The target was a protein from Nonomuraea annotated as containing a gntR-type helix-turn-helix domain, a fold best known from bacterial transcription regulators that bind DNA. The sequence modelled may be only one domain of the full protein.

Target: MSGRGTFVGPEDVPRVSRTVRPYERIAADIAQRIRAGELRPDFPIPSETTLMQQYDVAKGTVRRAVALLRGQGWVFTVEKRGSYVSQSEDWPEG

The site combined a helix (D29, Q32, R33, R35, A36), the loop after it (G37 to P44), strand residues R81, G82 and Y84, and a stretch from Q87 to W91. It was strongly charged, with arginines set among the acids D29, E38, D42 and E89, and it offered greasy surface at L39, F43, P44 and W91.

The binder was an antibody Fv. H: marks its heavy chain and L: its light chain, each numbered sequentially from its first residue; residues without a prefix belong to the target. The structures and binding effects described here were all computed, not measured, and only experiments could confirm them.

Starting binder: VH: QVQLVQSGSELKKPGASVKVSCKASEYTFKNFGMNWVKQAPGQGFEWMGWITSYGGKTTYAQGFTGRFVFSLDTSVSTAYLQISSLKAEDTATYYCANVPSPSKRYWGQGTTVTVSS VL: DVVMTQTPPSLPVNPGEPASISCRSSQSVTDSNGDTYLHWYLQKPGQSPQLLIYKISNRLSGVPDRFSGSGSGTDFTLKISWVEAEDVGVYFCSQETQNSSTFGGGTKLEIK

Here is the predicted structure of the unmutated complex.
Amino acid sequence: MSGRGTFVGPEDVPRVSRTVRPYERIAADIAQRIRAGELRPDFPIPSETTLMQQYDVAKGTVRRAVALLRGQGWVFTVEKRGSYVSQSEDWPEG
Amino acid sequence: QVQLVQSGSELKKPGASVKVSCKASEYTFKNFGMNWVKQAPGQGFEWMGWITSYGGKTTYAQGFTGRFVFSLDTSVSTAYLQISSLKAEDTATYYCANVPSPSKRYWGQGTTVTVSS
Amino acid sequence: DVVMTQTPPSLPVNPGEPASISCRSSQSVTDSNGDTYLHWYLQKPGQSPQLLIYKISNRLSGVPDRFSGSGSGTDFTLKISWVEAEDVGVYFCSQETQNSSTFGGGTKLEIK
């Protein structure tokens, strides 16, 4: 998959009463890719470099998006190996 | 328990078309992509590719980029495999499969397509 | 693409004997993170394939411990410590990435 500079559409963003930040939109898009089966449990999510290219954002924005996904239960991180998609039992209630 | 229910077996002539269906639960359909796998009689498996509910993105394996079309109908939680211009070598059992994780694999019961003059 | 070669293609075995099935890949199937998504399936006569072992050596719940998987790099093995009548069927190895899957040609296990 090769995408450039595009944030996820409104239906993929959690309903919030405040301005949605770029890293939040990116996290929501990645969560939908996980839910749909594009990014499967126990496989790594794309690298930081790949995500930077896919979403046309800086490394810091990618890191914040991944941190949000981890806090929500979509991914887990293995030191020195990377971030992986969590088992579906661990995903937030959709 | 996840169940994938495929349409019945088909007998077709060369040159015809066939459309195999694979019905899943709404949750499974929305939350996991659908793989298609071919097994020719007495042969192993060939992964044909995959389609996802996220944007309808498809990936076709090499060798399946021509006469083979995957599609979805979200209103009835059903995935489809269409094979056009059927040839004798298309005679096979076709499986849909949902793969939520490396440890979880759910296969339909298979649909046998027989192409014979 | 990765080619998976299984040997033997046919394996007649007496009940109670051990069995060993080899799967060799045309290139390393370990990803850049050090993970190897090499799996073993059994397709019993008239049935859909069922997963036995995932990621080289992890047995699924309900799979007898007489089944074991091992290997690394390009060479992988499924062993059955002793064969029982219900083990008859075709065994397949497979490897996958996030976006692809490749199967071995299969090994037909038969009771002599």

In the starting model, the heavy chain lay over the helix and E38, with H:Y54 hydrogen-bonded to D29 and H:K57 in a salt bridge with E38. The light chain covered the loop and strands, where L:D35 paired with R81 and L:E96 with R40. This design was the first reference.

Evaluated L:Y37D. This binder was predicted to bind more weakly than the reference. L:Y37 sits in CDR-L1, where its side chain hydrogen-bonded to the backbone of D42 and its ring lay against F43. The aspartate could not be placed reliably in the model. A likely reason is the loss of the aromatic ring, which a short, charged side chain cannot replace beside F43. The reference was unchanged.

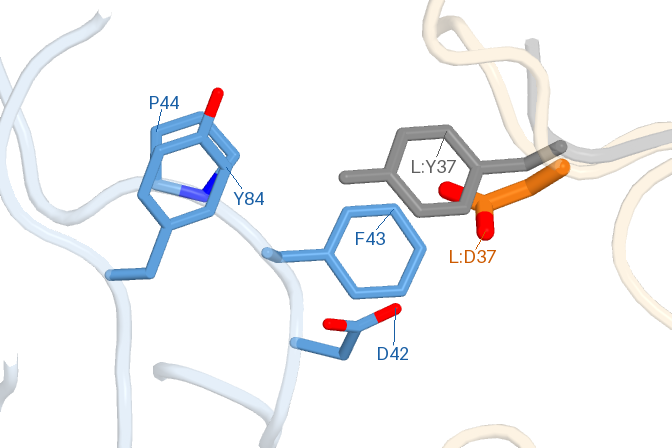
Close-up of L:Y37D laid onto the earlier design's pose, with the old side chain in gray, the new one in orange and target residues D42, F43, P44 and Y84 in blue. Dashes in these pictures mark polar contacts in a single prediction; some don't hold up in repeat predictions, and the text doesn't count them.

Relative to the reference, L:S32D was predicted to strengthen the association with the target. This CDR-L1 position had no lasting contact with the target as serine, and gained none as aspartate. The one recorded change was on the other chain, where H:Y54 now also rested against D29. The contacts do not explain how a light-chain mutation produced the gain. L:S32D was carried forward in the new reference.

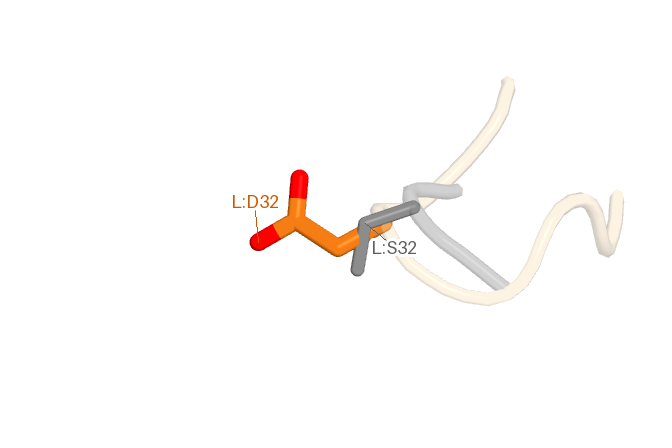
Close-up of L:S32D, with no target residue close enough to be drawn.

Binding after H:G55K, H:V99K, H:P100R and L:T36S, made together, was predicted to be stronger. H:K55, in CDR-H2, came only to the edge of D29. In CDR-H3, H:K99 made slight contact with R40, and H:R100 with R40 and P41, much as the valine and proline had. L:S36 stayed clear of the target, as the threonine had. Elsewhere, H:N31 gained a backbone-to-backbone hydrogen bond with R35. Lysine near D29 is a sensible charge match, but two added positive charges near R40 are not, so the contacts leave the gain largely unexplained. No single mutation can be credited. All four entered the new reference.

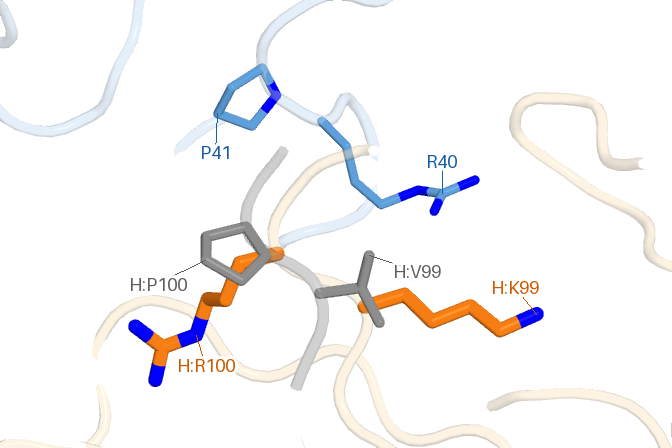
Close-up of H:P100R and H:V99K, with target residues R40 and P41.

Taken alone, the L:D35N variant may well bind the target less tightly than the reference, according to the model. L:D35 formed a salt bridge with R81, and both hydrogen-bonded to Y84 and lay against it. Asparagine kept only the hydrogen bond to Y84. It is close to aspartate in size but carries no charge, so the lost attraction to R81 is the probable cost. H:N31 also lost its contacts with R35 and W91. The reference stayed as it was.

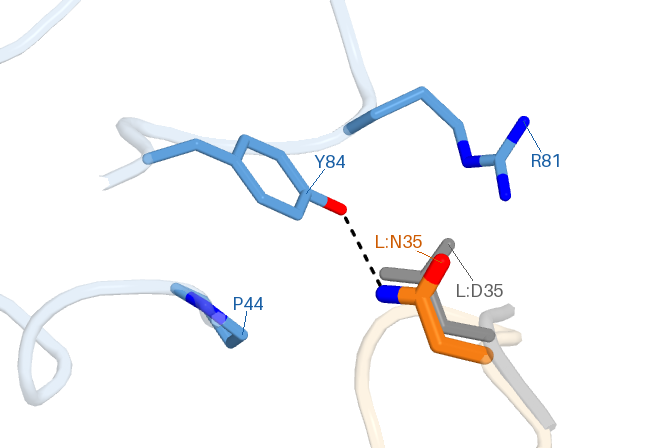
Close-up of L:D35N, with target residues P44, R81 and Y84.

H:T52D yielded a binder that, compared to the reference, was predicted to grip the target far less firmly. H:T52 is a CDR-H2 residue that sat against E38. The model gave no dependable placement for the aspartate. Its negative charge would face that of E38, and this repulsion probably contributed to the large loss. The mutation was not kept.

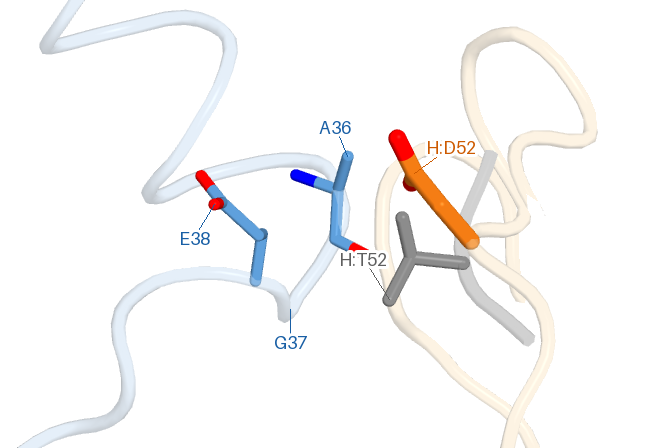
Close-up of H:T52D laid onto the earlier design's pose, with target residues A36, G37 and E38.

Modeling suggested that, upon L:N33L, the binder lost affinity for the target. L:N33 touched P44 and hydrogen-bonded to R81 twice, once through its own backbone and once from its side chain to the backbone of R81. Leucine kept the first bond and leaned on both P44 and R81, but the side-chain bond was gone. So were the neighboring L:G34 backbone bond to R81 and the H:N31 contact with W91. Swapping a polar side chain for a greasy one probably suited this spot poorly. The reference remained in place.

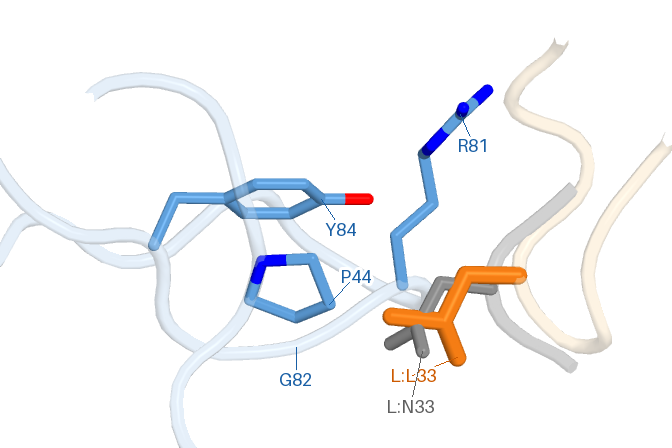
Close-up of L:N33L, with target residues P44, R81, G82 and Y84.

Evaluated L:D35Y. This binder was predicted to bind much more weakly than the reference. Tyrosine still lay against Y84, but the salt bridge with R81 and the hydrogen bond to Y84 both disappeared. The whole pose shifted, and L:N33 lost P44, L:G34 its bond to R81, and H:N31 its contact with W91. As with asparagine here, the missing negative charge is a likely cause, and the tyrosine is also much bulkier. The mutation was set aside.

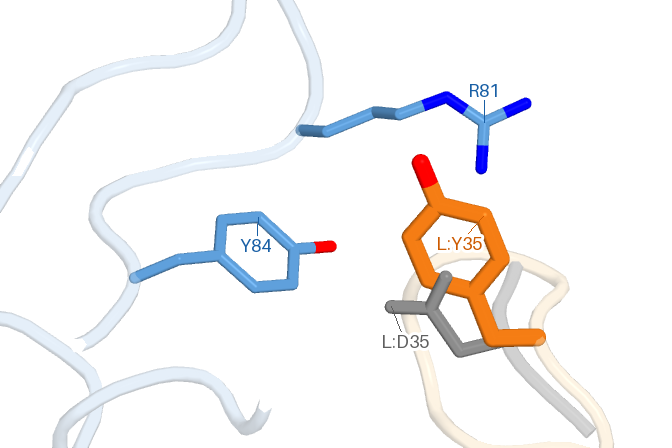
Close-up of L:D35Y, with target residues R81 and Y84.

Relative to the reference, L:D31F, L:N33Q, L:Y37R and L:T97A together were predicted to weaken the association with the target greatly. Before the change, L:D31 only grazed P44, L:N33 held P44 and R81, L:Y37 held D42 and F43, and L:T97 in CDR-L3 hydrogen-bonded to R40 through its backbone. None of the four replacements could be positioned with confidence. Arginine at L:37 again removed the ring next to F43, which may have contributed, but the variant does not separate the four effects. The reference carried over.

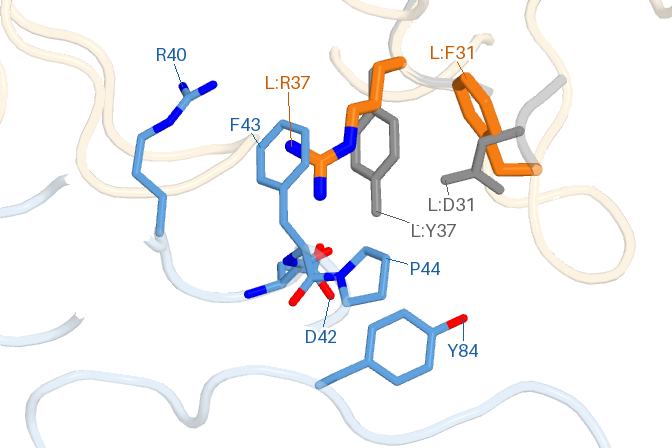
Close-up of L:Y37R and L:D31F laid onto the earlier design's pose, with target residues R40, D42, F43, P44 and Y84.

Binding after H:P102M was predicted to be weaker. H:P102, in CDR-H3, rested on D42 and F43. Methionine did the same and added a backbone hydrogen bond to D42, so the local contacts looked no poorer. The losses lay around it: H:S101 came away from P41, and L:Y37 lost its bond to the backbone of D42. H:K99 also moved against R40, and crowding two positive charges together may have been part of the cost. The proline was retained.

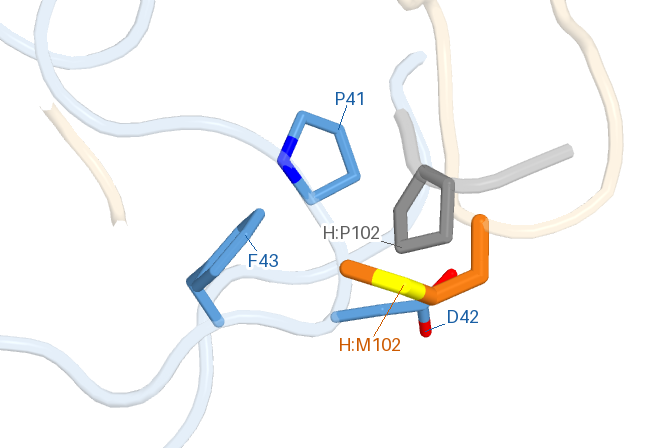
Close-up of H:P102M, with target residues P41, D42 and F43.

Taken as a set, H:N31Y, H:T52I, L:E96T and L:T97I may well bind the target far less tightly than the reference, according to the model. In the reference, H:N31 met R35 and W91, H:T52 sat against E38, L:E96 formed a salt bridge with R40 and touched F43, and L:T97 gave its backbone bond to R40. No replacement had a trustworthy position. Removing the negative charge of L:E96 opposite R40 is a plausible part of the loss, though the mutations were not separated. None was kept.

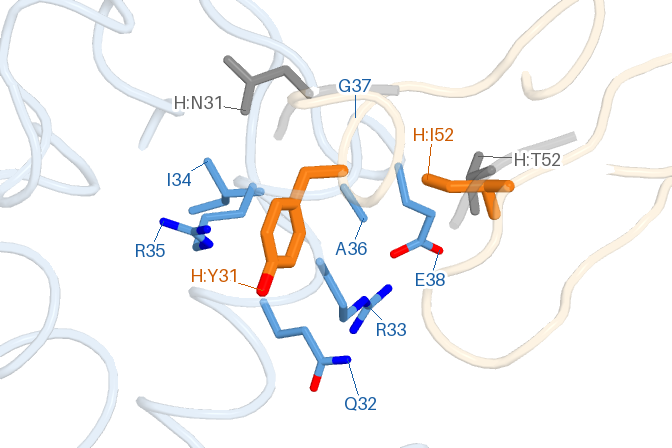
Close-up of H:N31Y and H:T52I laid onto the earlier design's pose, with target residues Q32, R33, I34, R35, A36, G37 and E38.

H:G33T, H:S101D, L:G34N and L:D35F yielded a binder that, compared to the reference, was predicted to grip the target less firmly. There were real gains: H:T33 hydrogen-bonded to A36 and touched G37, H:D101 hydrogen-bonded to S88, and H:K55 formed a salt bridge with D29. Against them, L:N34 lost the backbone bond to R81, and L:F35 turned to F43, giving up both R81 and Y84. H:N31 and H:W50 lost contacts as well. The lost charge pairing with R81 probably mattered, as in the other variants at L:35, but its share cannot be isolated. The reference held.

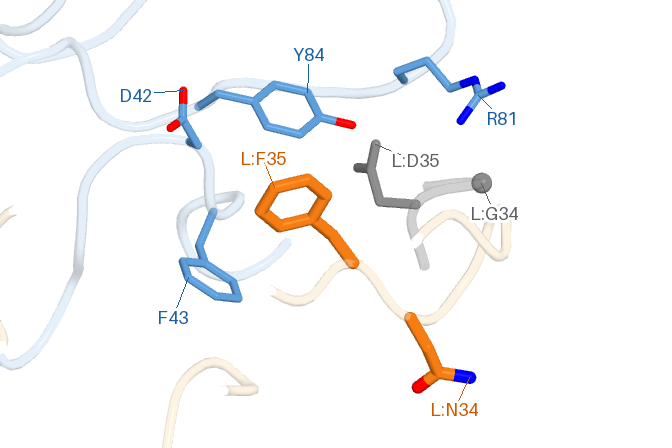
Close-up of L:D35F and L:G34N, with target residues D42, F43, R81 and Y84.

Modeling suggested that, upon L:N33H, the binder roughly retained its affinity for the target. Histidine kept the contact with P44 and the backbone hydrogen bond to R81, while the side-chain bond to the backbone of R81 was lost, as was the H:N31 contact with W91. Histidine is polar, unlike leucine, which may be why it was better tolerated here. With no predicted gain, the asparagine stayed in the reference.

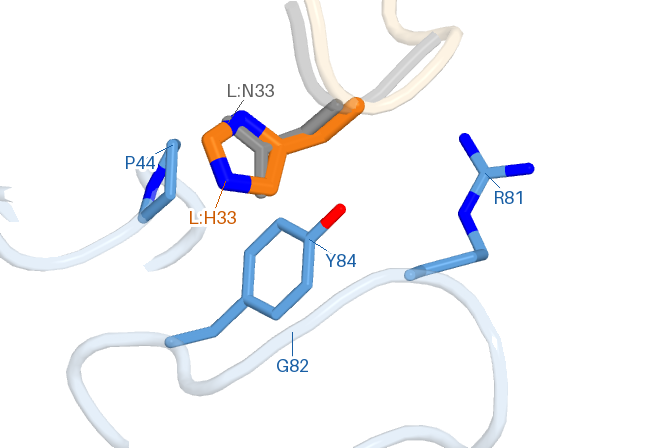
Close-up of L:N33H, with target residues P44, R81, G82 and Y84.

Evaluated H:K57G, H:P102D, H:R105L and L:K55R. This binder was predicted to bind much more weakly than the reference. H:K57 had paired with E38, H:P102 had covered D42 and F43, H:R105 had sat near the like-charged R40, and L:K55 had lightly touched D42. All four new residues lacked a reliable position. Glycine at H:57 removed the positive charge facing E38, a probable contributor, but the set does not show which mutation did the damage. The reference was kept.

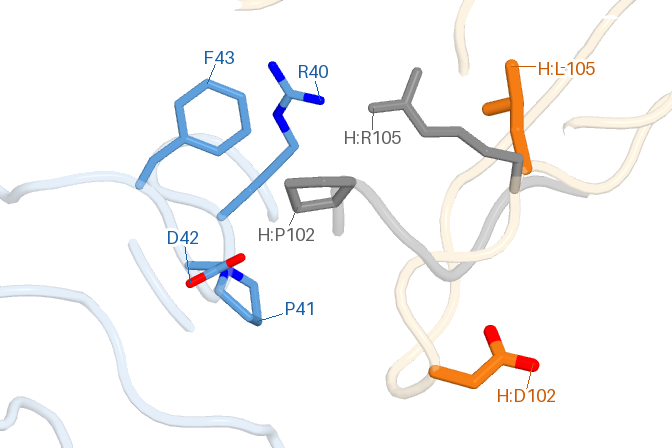
Close-up of H:P102D and H:R105L laid onto the earlier design's pose, with target residues R40, P41, D42 and F43.

Relative to the reference, H:R105Q was predicted to strengthen the association with the target. H:R105, in CDR-H3, had placed its positive charge close to that of R40. Glutamine is neutral and made no lasting contact, so the benefit probably came from relieving repulsion. L:Y37 and L:K55 both settled against D42, while H:N31 lost its contacts with R35 and W91. H:R105Q joined the reference.

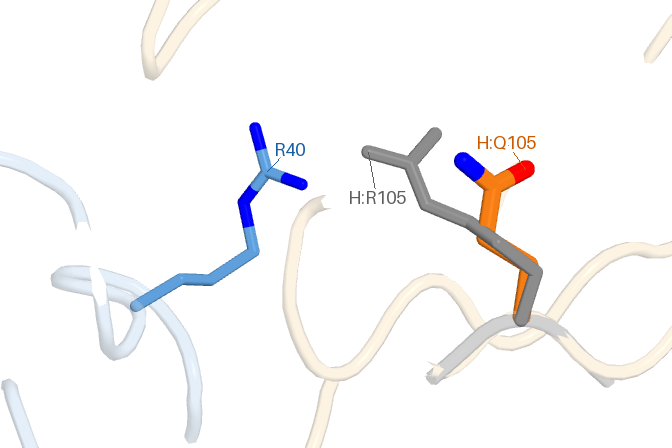
Close-up of H:R105Q, with target residue R40.

Binding after H:K30E, H:N31Q, H:T52L and L:T97H was predicted to be weaker. H:E30 only brushed A36. H:Q31 lay against R35 and gained a backbone-to-backbone bond with G37, and H:L52 still covered E38. L:H97, however, lost the backbone bond to R40, while H:Y54 moved off D29 and E38, and L:Y37 off D42. L:N99 made new hydrogen bonds to R40 and the backbone of E38. Contacts were both won and lost, and they do not show which mutation was responsible. The reference was not replaced.

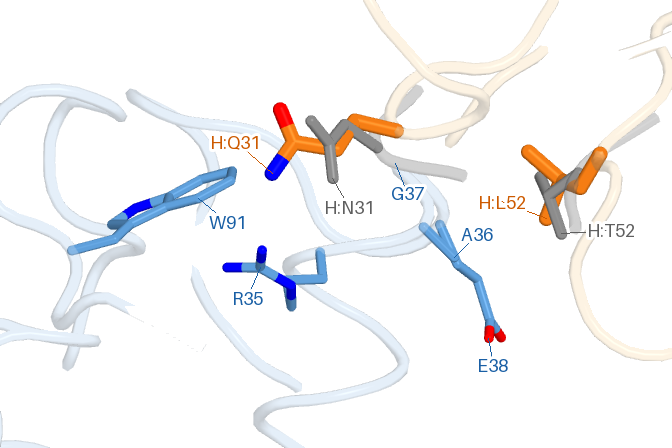
Close-up of H:N31Q and H:T52L, with target residues R35, A36, G37, E38 and W91.

The best design overall was therefore the reference carrying L:S32D, L:T36S, H:G55K, H:V99K, H:P100R and H:R105Q. It was predicted to bind far better than the starting binder, through an interface modelled with confidence.

Final binder: VH: QVQLVQSGSELKKPGASVKVSCKASEYTFKNFGMNWVKQAPGQGFEWMGWITSYKGKTTYAQGFTGRFVFSLDTSVSTAYLQISSLKAEDTATYYCANKRSPSKQYWGQGTTVTVSS VL: DVVMTQTPPSLPVNPGEPASISCRSSQSVTDDNGDSYLHWYLQKPGQSPQLLIYKISNRLSGVPDRFSGSGSGTDFTLKISWVEAEDVGVYFCSQETQNSSTFGGGTKLEIK

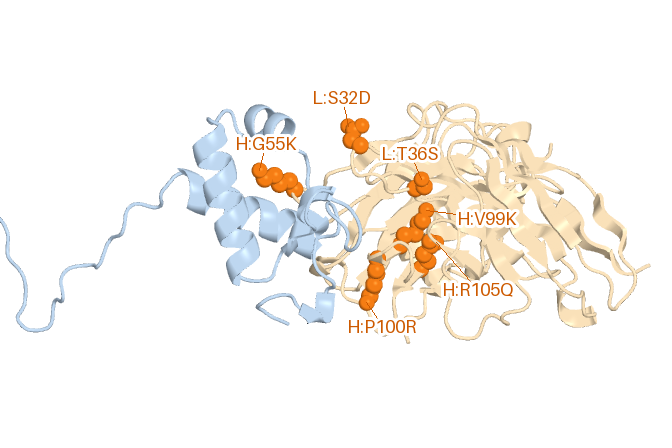
The whole final complex, with the target in pale blue, the binder in pale orange and the side chains that differ from the start as orange spheres.

Overall, the predictions favored a binder that answers this target's charges one by one. L:35 wanted a negative charge facing R81 and Y84: asparagine and tyrosine each weakened binding, and phenylalanine appeared in a weaker set. L:37 favored tyrosine beside D42 and F43, since aspartate was worse alone and arginine was part of a much weaker set. L:33 favored a polar side chain near P44 and R81; asparagine and histidine were about equal and leucine was worse, though glutamine was in a failing group, so polarity alone may not be enough.

On the heavy chain, H:52 should not carry a negative charge next to E38. Threonine is the safer choice, as isoleucine and leucine appeared only in weaker sets. H:102 favored proline over methionine against D42 and F43. Near R40, neutral glutamine at H:105 was preferred to arginine, yet the set that added H:K99 and H:R100 also improved, so positive charge there is not ruled out. Lysine at H:57 facing E38 and glutamate at L:96 facing R40 look worth keeping, but both were changed only within groups. So was L:97, whose backbone bond to R40 was absent or unresolved in every variant there. Finally, L:S32D helped without touching the target, a reminder that contacts alone do not account for every predicted gain.